# A nanobody on the helical face of a DUF7673 domain-containing protein

The surface that this nanobody covered on its target, a DUF7673 domain-containing protein, consisted of two helical stretches and their adjoining loops, with nonpolar side chains bordered by charged ones. The binding effects described here come from structure-based prediction rather than measurement, as do the structures themselves.

Target sequence: MPEDQLKNTLDELFQYQTERPAIRKAGIDALVRLVPVALRDTGQSGVVARFLLGLYNGPAHPFDLTELRRLDVGLFDDFIAVLRLDNTPEQEVHTYLPNGDAIWQELRGNWA

Starting nanobody: EVQLVESGGGLVQAGGSLRLSCVASGIIVEESFMAWYRQPPGNERDWVATIYDDITTYADSVKGRFTVSRDNAKNTLYLQMNSLEPEDTATYYCWDAFKKIWGQGTLVTVSS

Modelled complex:
Amino acid sequence: MPEDQLKNTLDELFQYQTERPAIRKAGIDALVRLVPVALRDTGQSGVVARFLLGLYNGPAHPFDLTELRRLDVGLFDDFIAVLRLDNTPEQEVHTYLPNGDAIWQELRGNWA
Amino acid sequence: EVQLVESGGGLVQAGGSLRLSCVASGIIVEESFMAWYRQPPGNERDWVATIYDDITTYADSVKGRFTVSRDNAKNTLYLQMNSLEPEDTATYYCWDAFKKIWGQGTLVTVSS
């Protein structure tokens, strides 16, 4: 590996480790805001539910990116926070929340 | 039978405080995914705060002024509202995400 490429790789790993605690907290807080929205029966509930299910099982729950246009700004920002958390996944998305299996089982029952 | 009953609303001067209660029956508040919403006169219900396990989240408009908590022995959810502003005037509802049950609401009026 060329020396410049190795240095750039090491710099990226250091930045990742520095930023990760804040990304994790913001993503988990966003999940706690999104789950109740997905469990309601409003115009945005289906979009949020399909997003959460898609992160859990993409092949079973494909997500249409144009649905992002239907979100209020606050919900869109929450999606971005979750995507940052899941972009380099340390664990399955549902395991970030206590009793996450039960939460996602409820989502599948309502929206699958 | 699941029932949520809010109380503690009333008339308060700007800058004042109120504590709302939501007494639950038919569910265990400690195990529930619960939220506070508010509906200003002539408007839609807006999300205020959510609690699940030990994770709490707040709408930007109330962050730092409102605190959600619970008393498991009394099976009751609370919303402590400080530094109240006229824009906080609304009917406040508690909601259980798993059972999809709303309380009947309690009116908070903040006068200038």

Numbering is sequential along each chain, not by an antibody scheme. Residues belong to the nanobody unless assigned to the target. Each design was made from, and compared with, the best one so far, called the parent.

## Design 1: S32A and M34L

These edits changed two CDR1 residues that had no steady contact with the target. Together they were predicted to improve binding, and the design became the parent. Neither new side chain engaged the target, so contacts did not explain the gain.

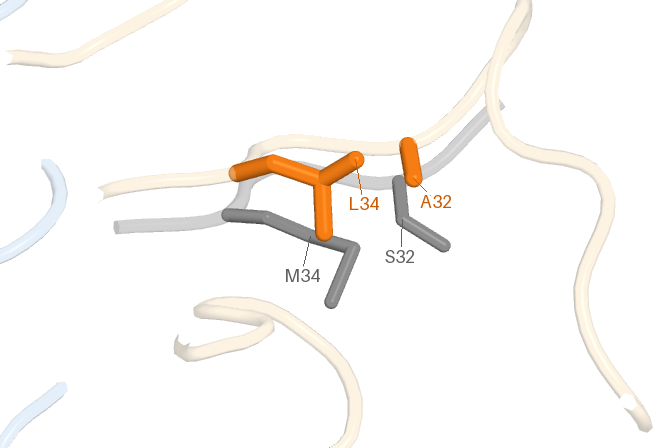
S32A and M34L, with old side chains gray and new ones orange; target residues, blue in other close-ups, are too distant to appear. Only one of the repeated predictions is pictured each time, with dashes for its possible hydrogen bonds; the discussion ignores those that don't recur across predictions.

## Design 2: Y52D

Y52 in CDR2 lay against target P98 and I103 and hydrogen-bonded to the backbone of that proline. With aspartate in its place, the modelled interaction became far weaker, and the parent was kept. No reliable binding pose emerged. A short, charged side chain probably could not replace the ring's nonpolar surface or the hydroxyl's reach.

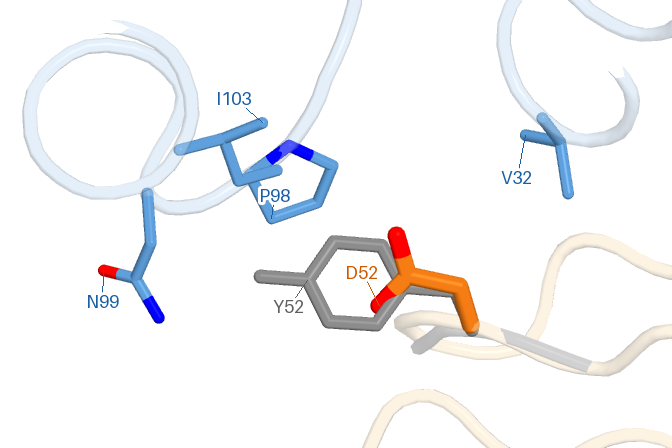
Y52D laid onto the parent's pose, near target V32, P98, N99 and I103.

## Design 3: T56K

T56 in CDR2 only grazed target D29. Lysine here left predicted binding essentially unchanged and was not adopted. It found no lasting partner, and a salt bridge that appeared between K100 and target E106 brought no evident benefit.

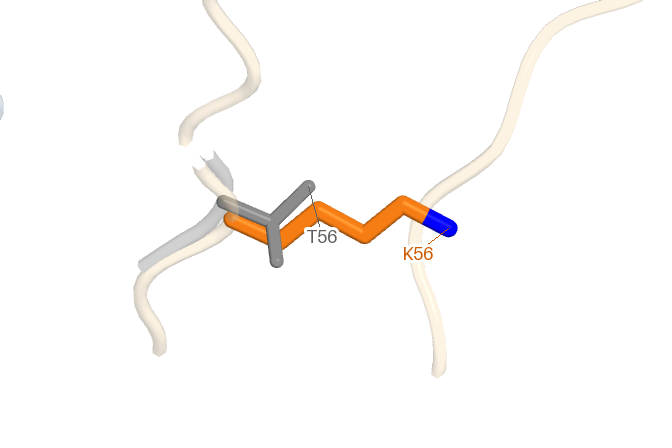
T56K, with no target residue near enough to show.

## Design 4: D53R, T57G and F98Y

In CDR2, D53 touched target P98, while T57 rested on target D29, V32 and R33. F98 in CDR3 met target L39 and I103. The three edits were predicted to impair binding severely and were discarded. With no dependable pose, the charge reversal, the lost threonine side chain and the added hydroxyl all remained possible causes.

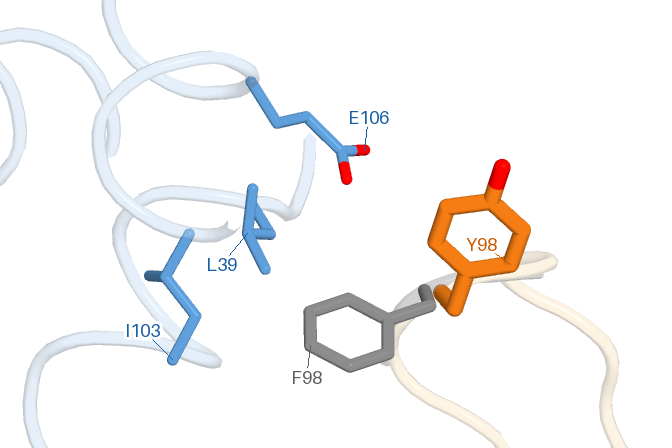
F98Y superposed on the parent's pose, beside target L39, I103 and E106.

## Design 5: F33L, Y52R and I55V

F33 in CDR1 sat among target V32, V35, P36 and I103. In CDR2, Y52 held target P98 and I103, and I55 touched target V32. The modelled interaction weakened sharply, so the parent stayed. The complex could not be placed with confidence. Removing two rings from one nonpolar patch was a plausible cause, although no edit was isolated.

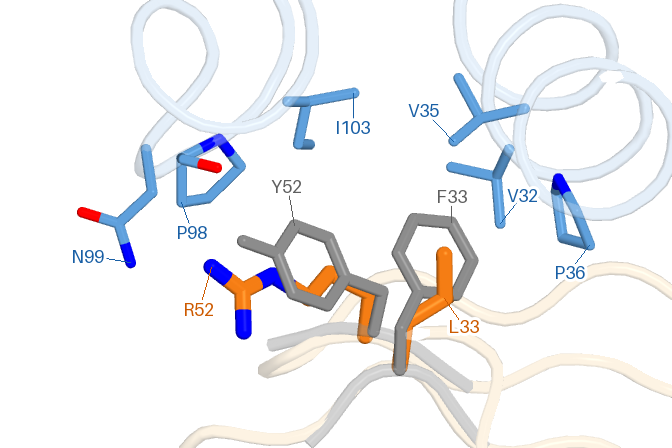
F33L and Y52R laid onto the parent's pose, with target V32, V35, P36, P98, N99 and I103.

## Design 6: T50M

T50 in CDR2 rested against target V32. Methionine was predicted to impair binding greatly and was rejected. No trustworthy pose was found; the longer side chain may have lacked room against the helix.

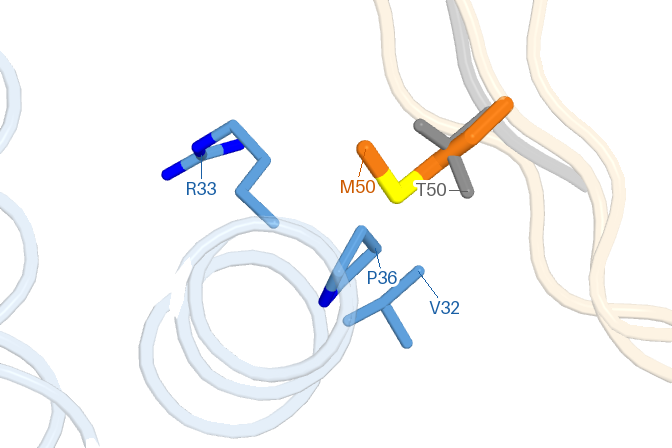
T50M near target V32, R33 and P36.

## Design 7: F33Y, I55V and F98L

F33 contacted target V32, V35, P36 and I103, I55 touched target V32, and F98 lay on target L39 and I103. This time the modelled interaction grew stronger, and all three edits passed into the parent.

Y33 kept the ring's contacts and added a hydrogen bond to the backbone of target V32. V55 touched target D29 as well as V32, while L98 retained only target I103. T50 and T57 both lost contact with target V32. The helix may have seated more comfortably, but the gain could be credited only to the set.

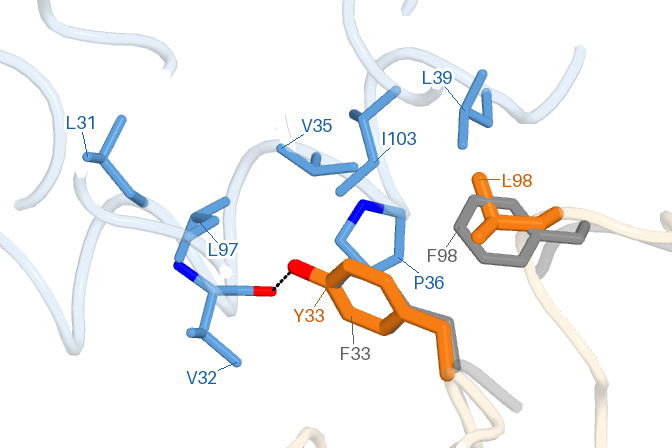
F33Y and F98L, with target L31, V32, V35, P36, L39, L97 and I103.

## Design 8: Y52L, D53P and T57S

These CDR2 edits replaced Y52, on target P98 and I103; D53, on target P98; and T57, now on target D29 and R33. They were predicted to impair binding drastically, and none was kept. The pose became uncertain. Leucine could not supply the tyrosine's hydrogen bond, and proline may also have distorted the loop.

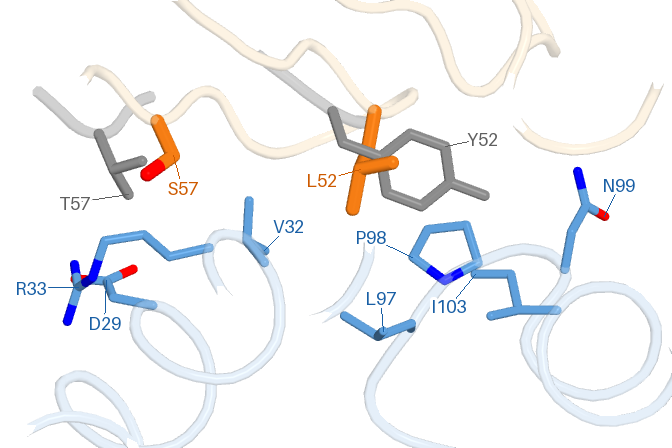
Y52L and T57S, with target D29, V32, R33, L97, P98, N99 and I103.

## Design 9: I28T

I28 in CDR1 made no consistent target contact. The modelled interaction was about as strong with threonine, and the parent stood. T28 also stayed clear of the target, which probably explained the tolerance. Elsewhere, T57 gained a hydrogen bond to target R33 and lost contact with target D29.

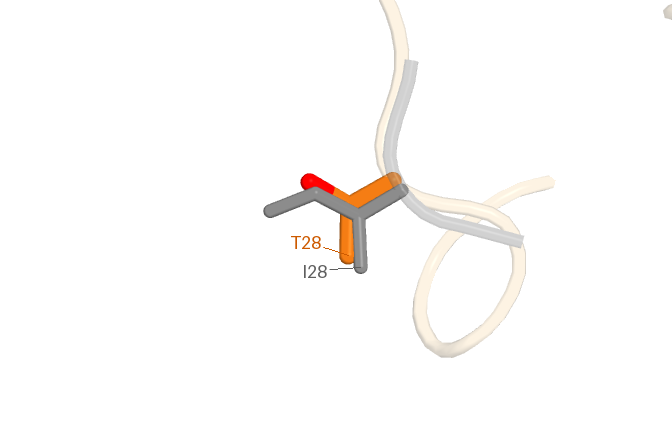
I28T, too far from the target for any of its residues to be drawn.

## Design 10: Y52W

Tryptophan replaced the tyrosine that touched target I103 and hydrogen-bonded to the backbone of target P98. A much weaker modelled interaction ruled the edit out. No convincing pose remained, suggesting that an aromatic ring was not enough: the site seemed to need tyrosine's particular shape and hydroxyl position.

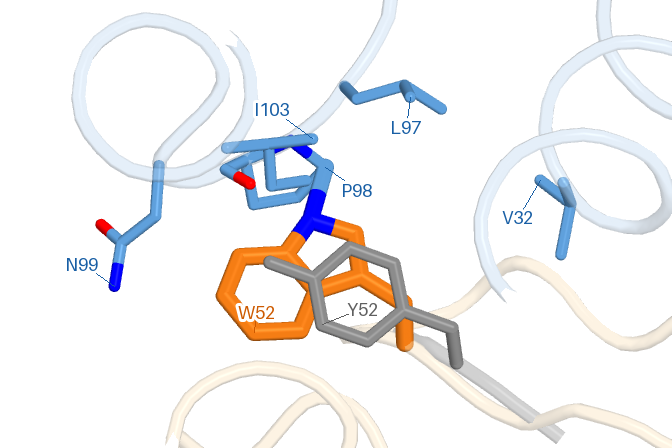
Y52W beside target V32, L97, P98, N99 and I103.

## Design 11: L98M

L98 in CDR3 leaned on target I103. Methionine was predicted to improve binding and was carried forward. It touched the same residue, so no new partner accounted for the gain; its flexible, unbranched chain may simply have fitted better.

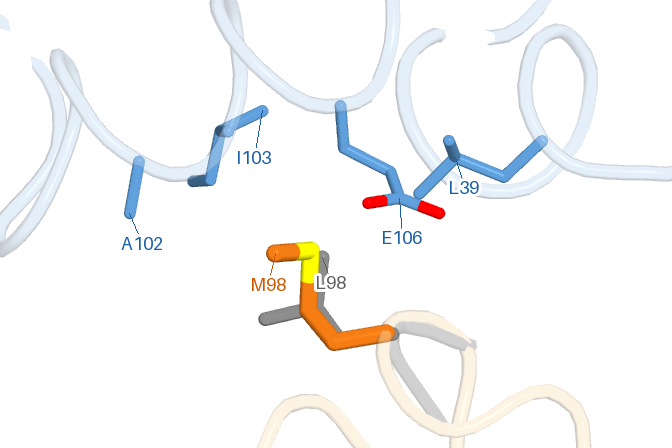
L98M with target L39, A102, I103 and E106.

## Design 12: T57V and M98L

T57 lay on target D29 and R33, and M98 on target I103. Editing both made no appreciable difference to predicted binding, and the parent was retained. V57 kept the threonine's partners, suggesting that the hydroxyl was dispensable, while L98 reached target L39 as well as I103. Valine may have offset the loss of methionine, but it was not tested alone.

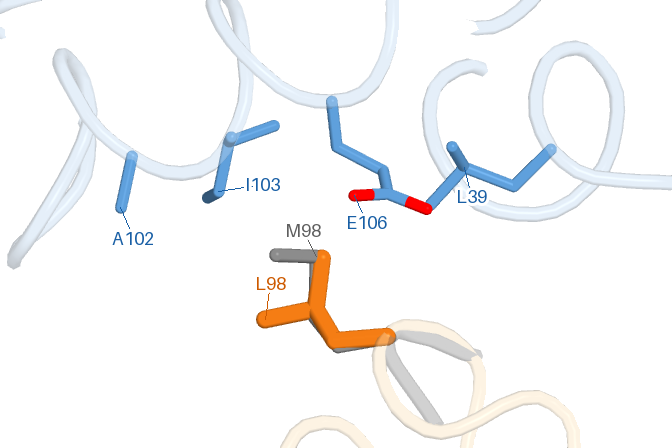
M98L with target L39, A102, I103 and E106.

## Design 13: Y33F, V55I and M98L

Y33 sat in the nonpolar patch, hydrogen-bonded to the backbone of target V32. V55 touched target D29 and V32, and M98 touched target I103. The combination was predicted to impair binding and was dropped. F33 lost the hydrogen bond and I55 lost target D29, while L98 added target L39 and E106. Those extra contacts apparently did not compensate, though no single edit could be blamed.

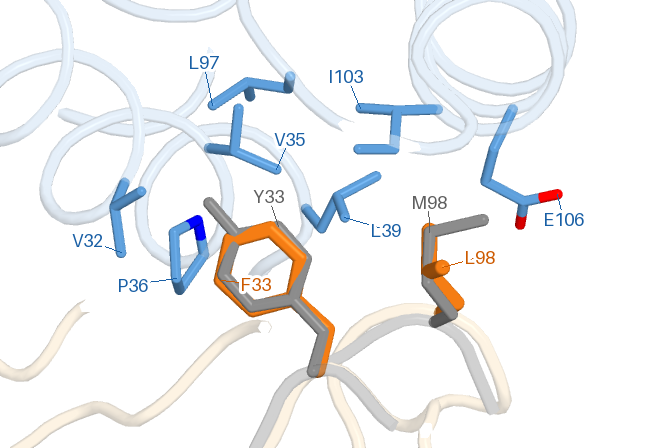
Y33F and M98L, with target V32, V35, P36, L39, L97, I103 and E106.

## Design 14: Y33F

This edit alone removed the hydroxyl that bonded to the backbone of target V32. The modelled interaction held roughly steady, and the parent remained. F33 still touched target V32, V35, P36 and I103, so the ring probably mattered more than the hydrogen bond. The loss in design 13 therefore seemed to involve the other edits.

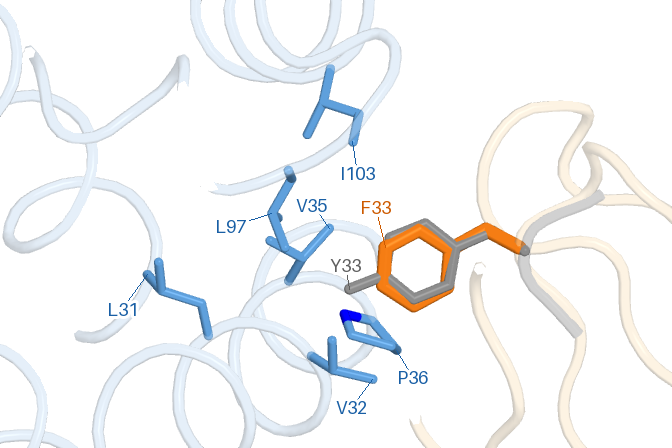
Y33F among target L31, V32, V35, P36, L97 and I103.

## Design 15: Y52S, W95N and A97P

Y52 rested on target P98 and I103. In CDR3, W95 spanned target P36, L39 and R40, and A97 touched target P36. Predicted binding was heavily impaired, and the edits were set aside. No credible pose was obtained. Trading two large rings for small polar groups probably removed much of the contact surface, and proline may have added strain.

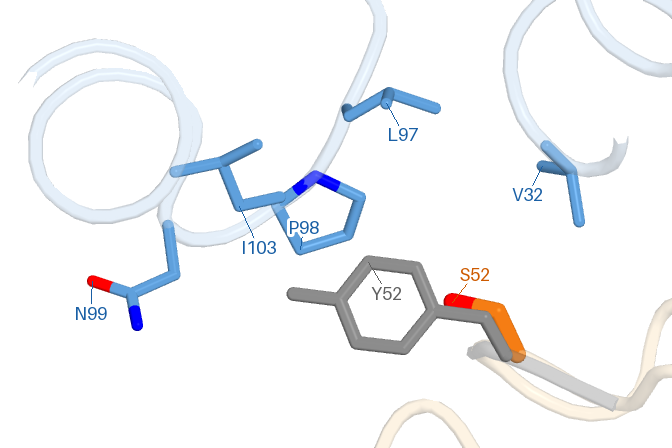
Y52S overlaid on the parent's pose, near target V32, L97, P98, N99 and I103.

## Design 16: Y33W and V55I

Y33 contacted target V32, V35, P36 and I103, while V55 met target D29 and V32. With both enlarged, the modelled interaction was far weaker, and the parent was kept.

W33 added target L97 but lost the backbone hydrogen bond. I55 lost target D29, and T57 regained target V32. Farther away, W95 left target L39, and K100 lost a hydrogen bond to target N110. The added bulk may have shifted the nanobody, although the two edits' effects could not be separated.

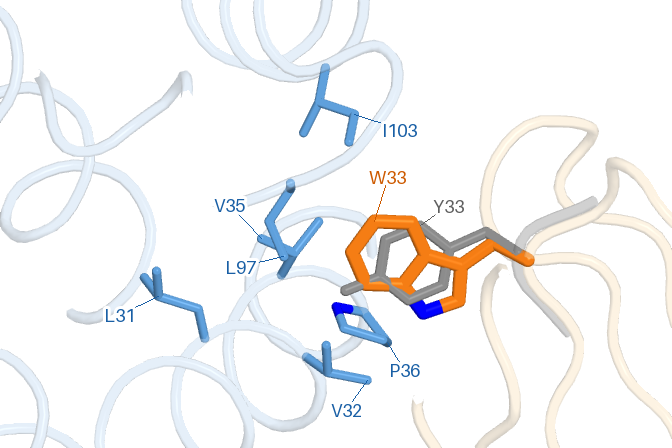
Y33W among target L31, V32, V35, P36, L97 and I103.

## What this target wants from a binder

Design 11 was the best overall, carrying S32A, F33Y, M34L, I55V and F98M relative to the start. Its interface was confidently modelled, and its predicted binding was far stronger.

Final nanobody: EVQLVESGGGLVQAGGSLRLSCVASGIIVEEAYLAWYRQPPGNERDWVATIYDDVTTYADSVKGRFTVSRDNAKNTLYLQMNSLEPEDTATYYCWDAMKKIWGQGTLVTVSS

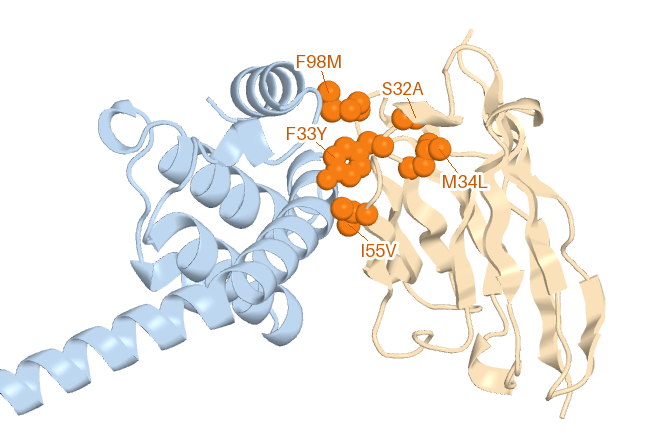
The final complex, with the target pale blue, the nanobody pale orange and the changed side chains as orange spheres.

The predictions favored two aromatic anchors: tyrosine or phenylalanine at position 33, against target V32, V35, P36 and I103, and tyrosine at 52, reaching the backbone of target P98. Around them, the best combination had methionine at 98 on target I103, valine at 55, and a small branched residue at 57 against target D29 and R33.

W95 covered target P36, L39 and R40, while framework Y37 and W102 met target R40 and W47 met target R33. K100 formed a salt bridge with target E106 and a hydrogen bond to target N110. None of these was edited alone, so their individual worth remained unknown.

The predictions argued most clearly against replacing Y52 or lengthening T50 to methionine. Leucine or tryptophan at 33 and a return to isoleucine at 55 were also disfavored, though only in combination with other edits. Close fit on the nonpolar patch appeared to count for more than extra bulk or an added polar contact.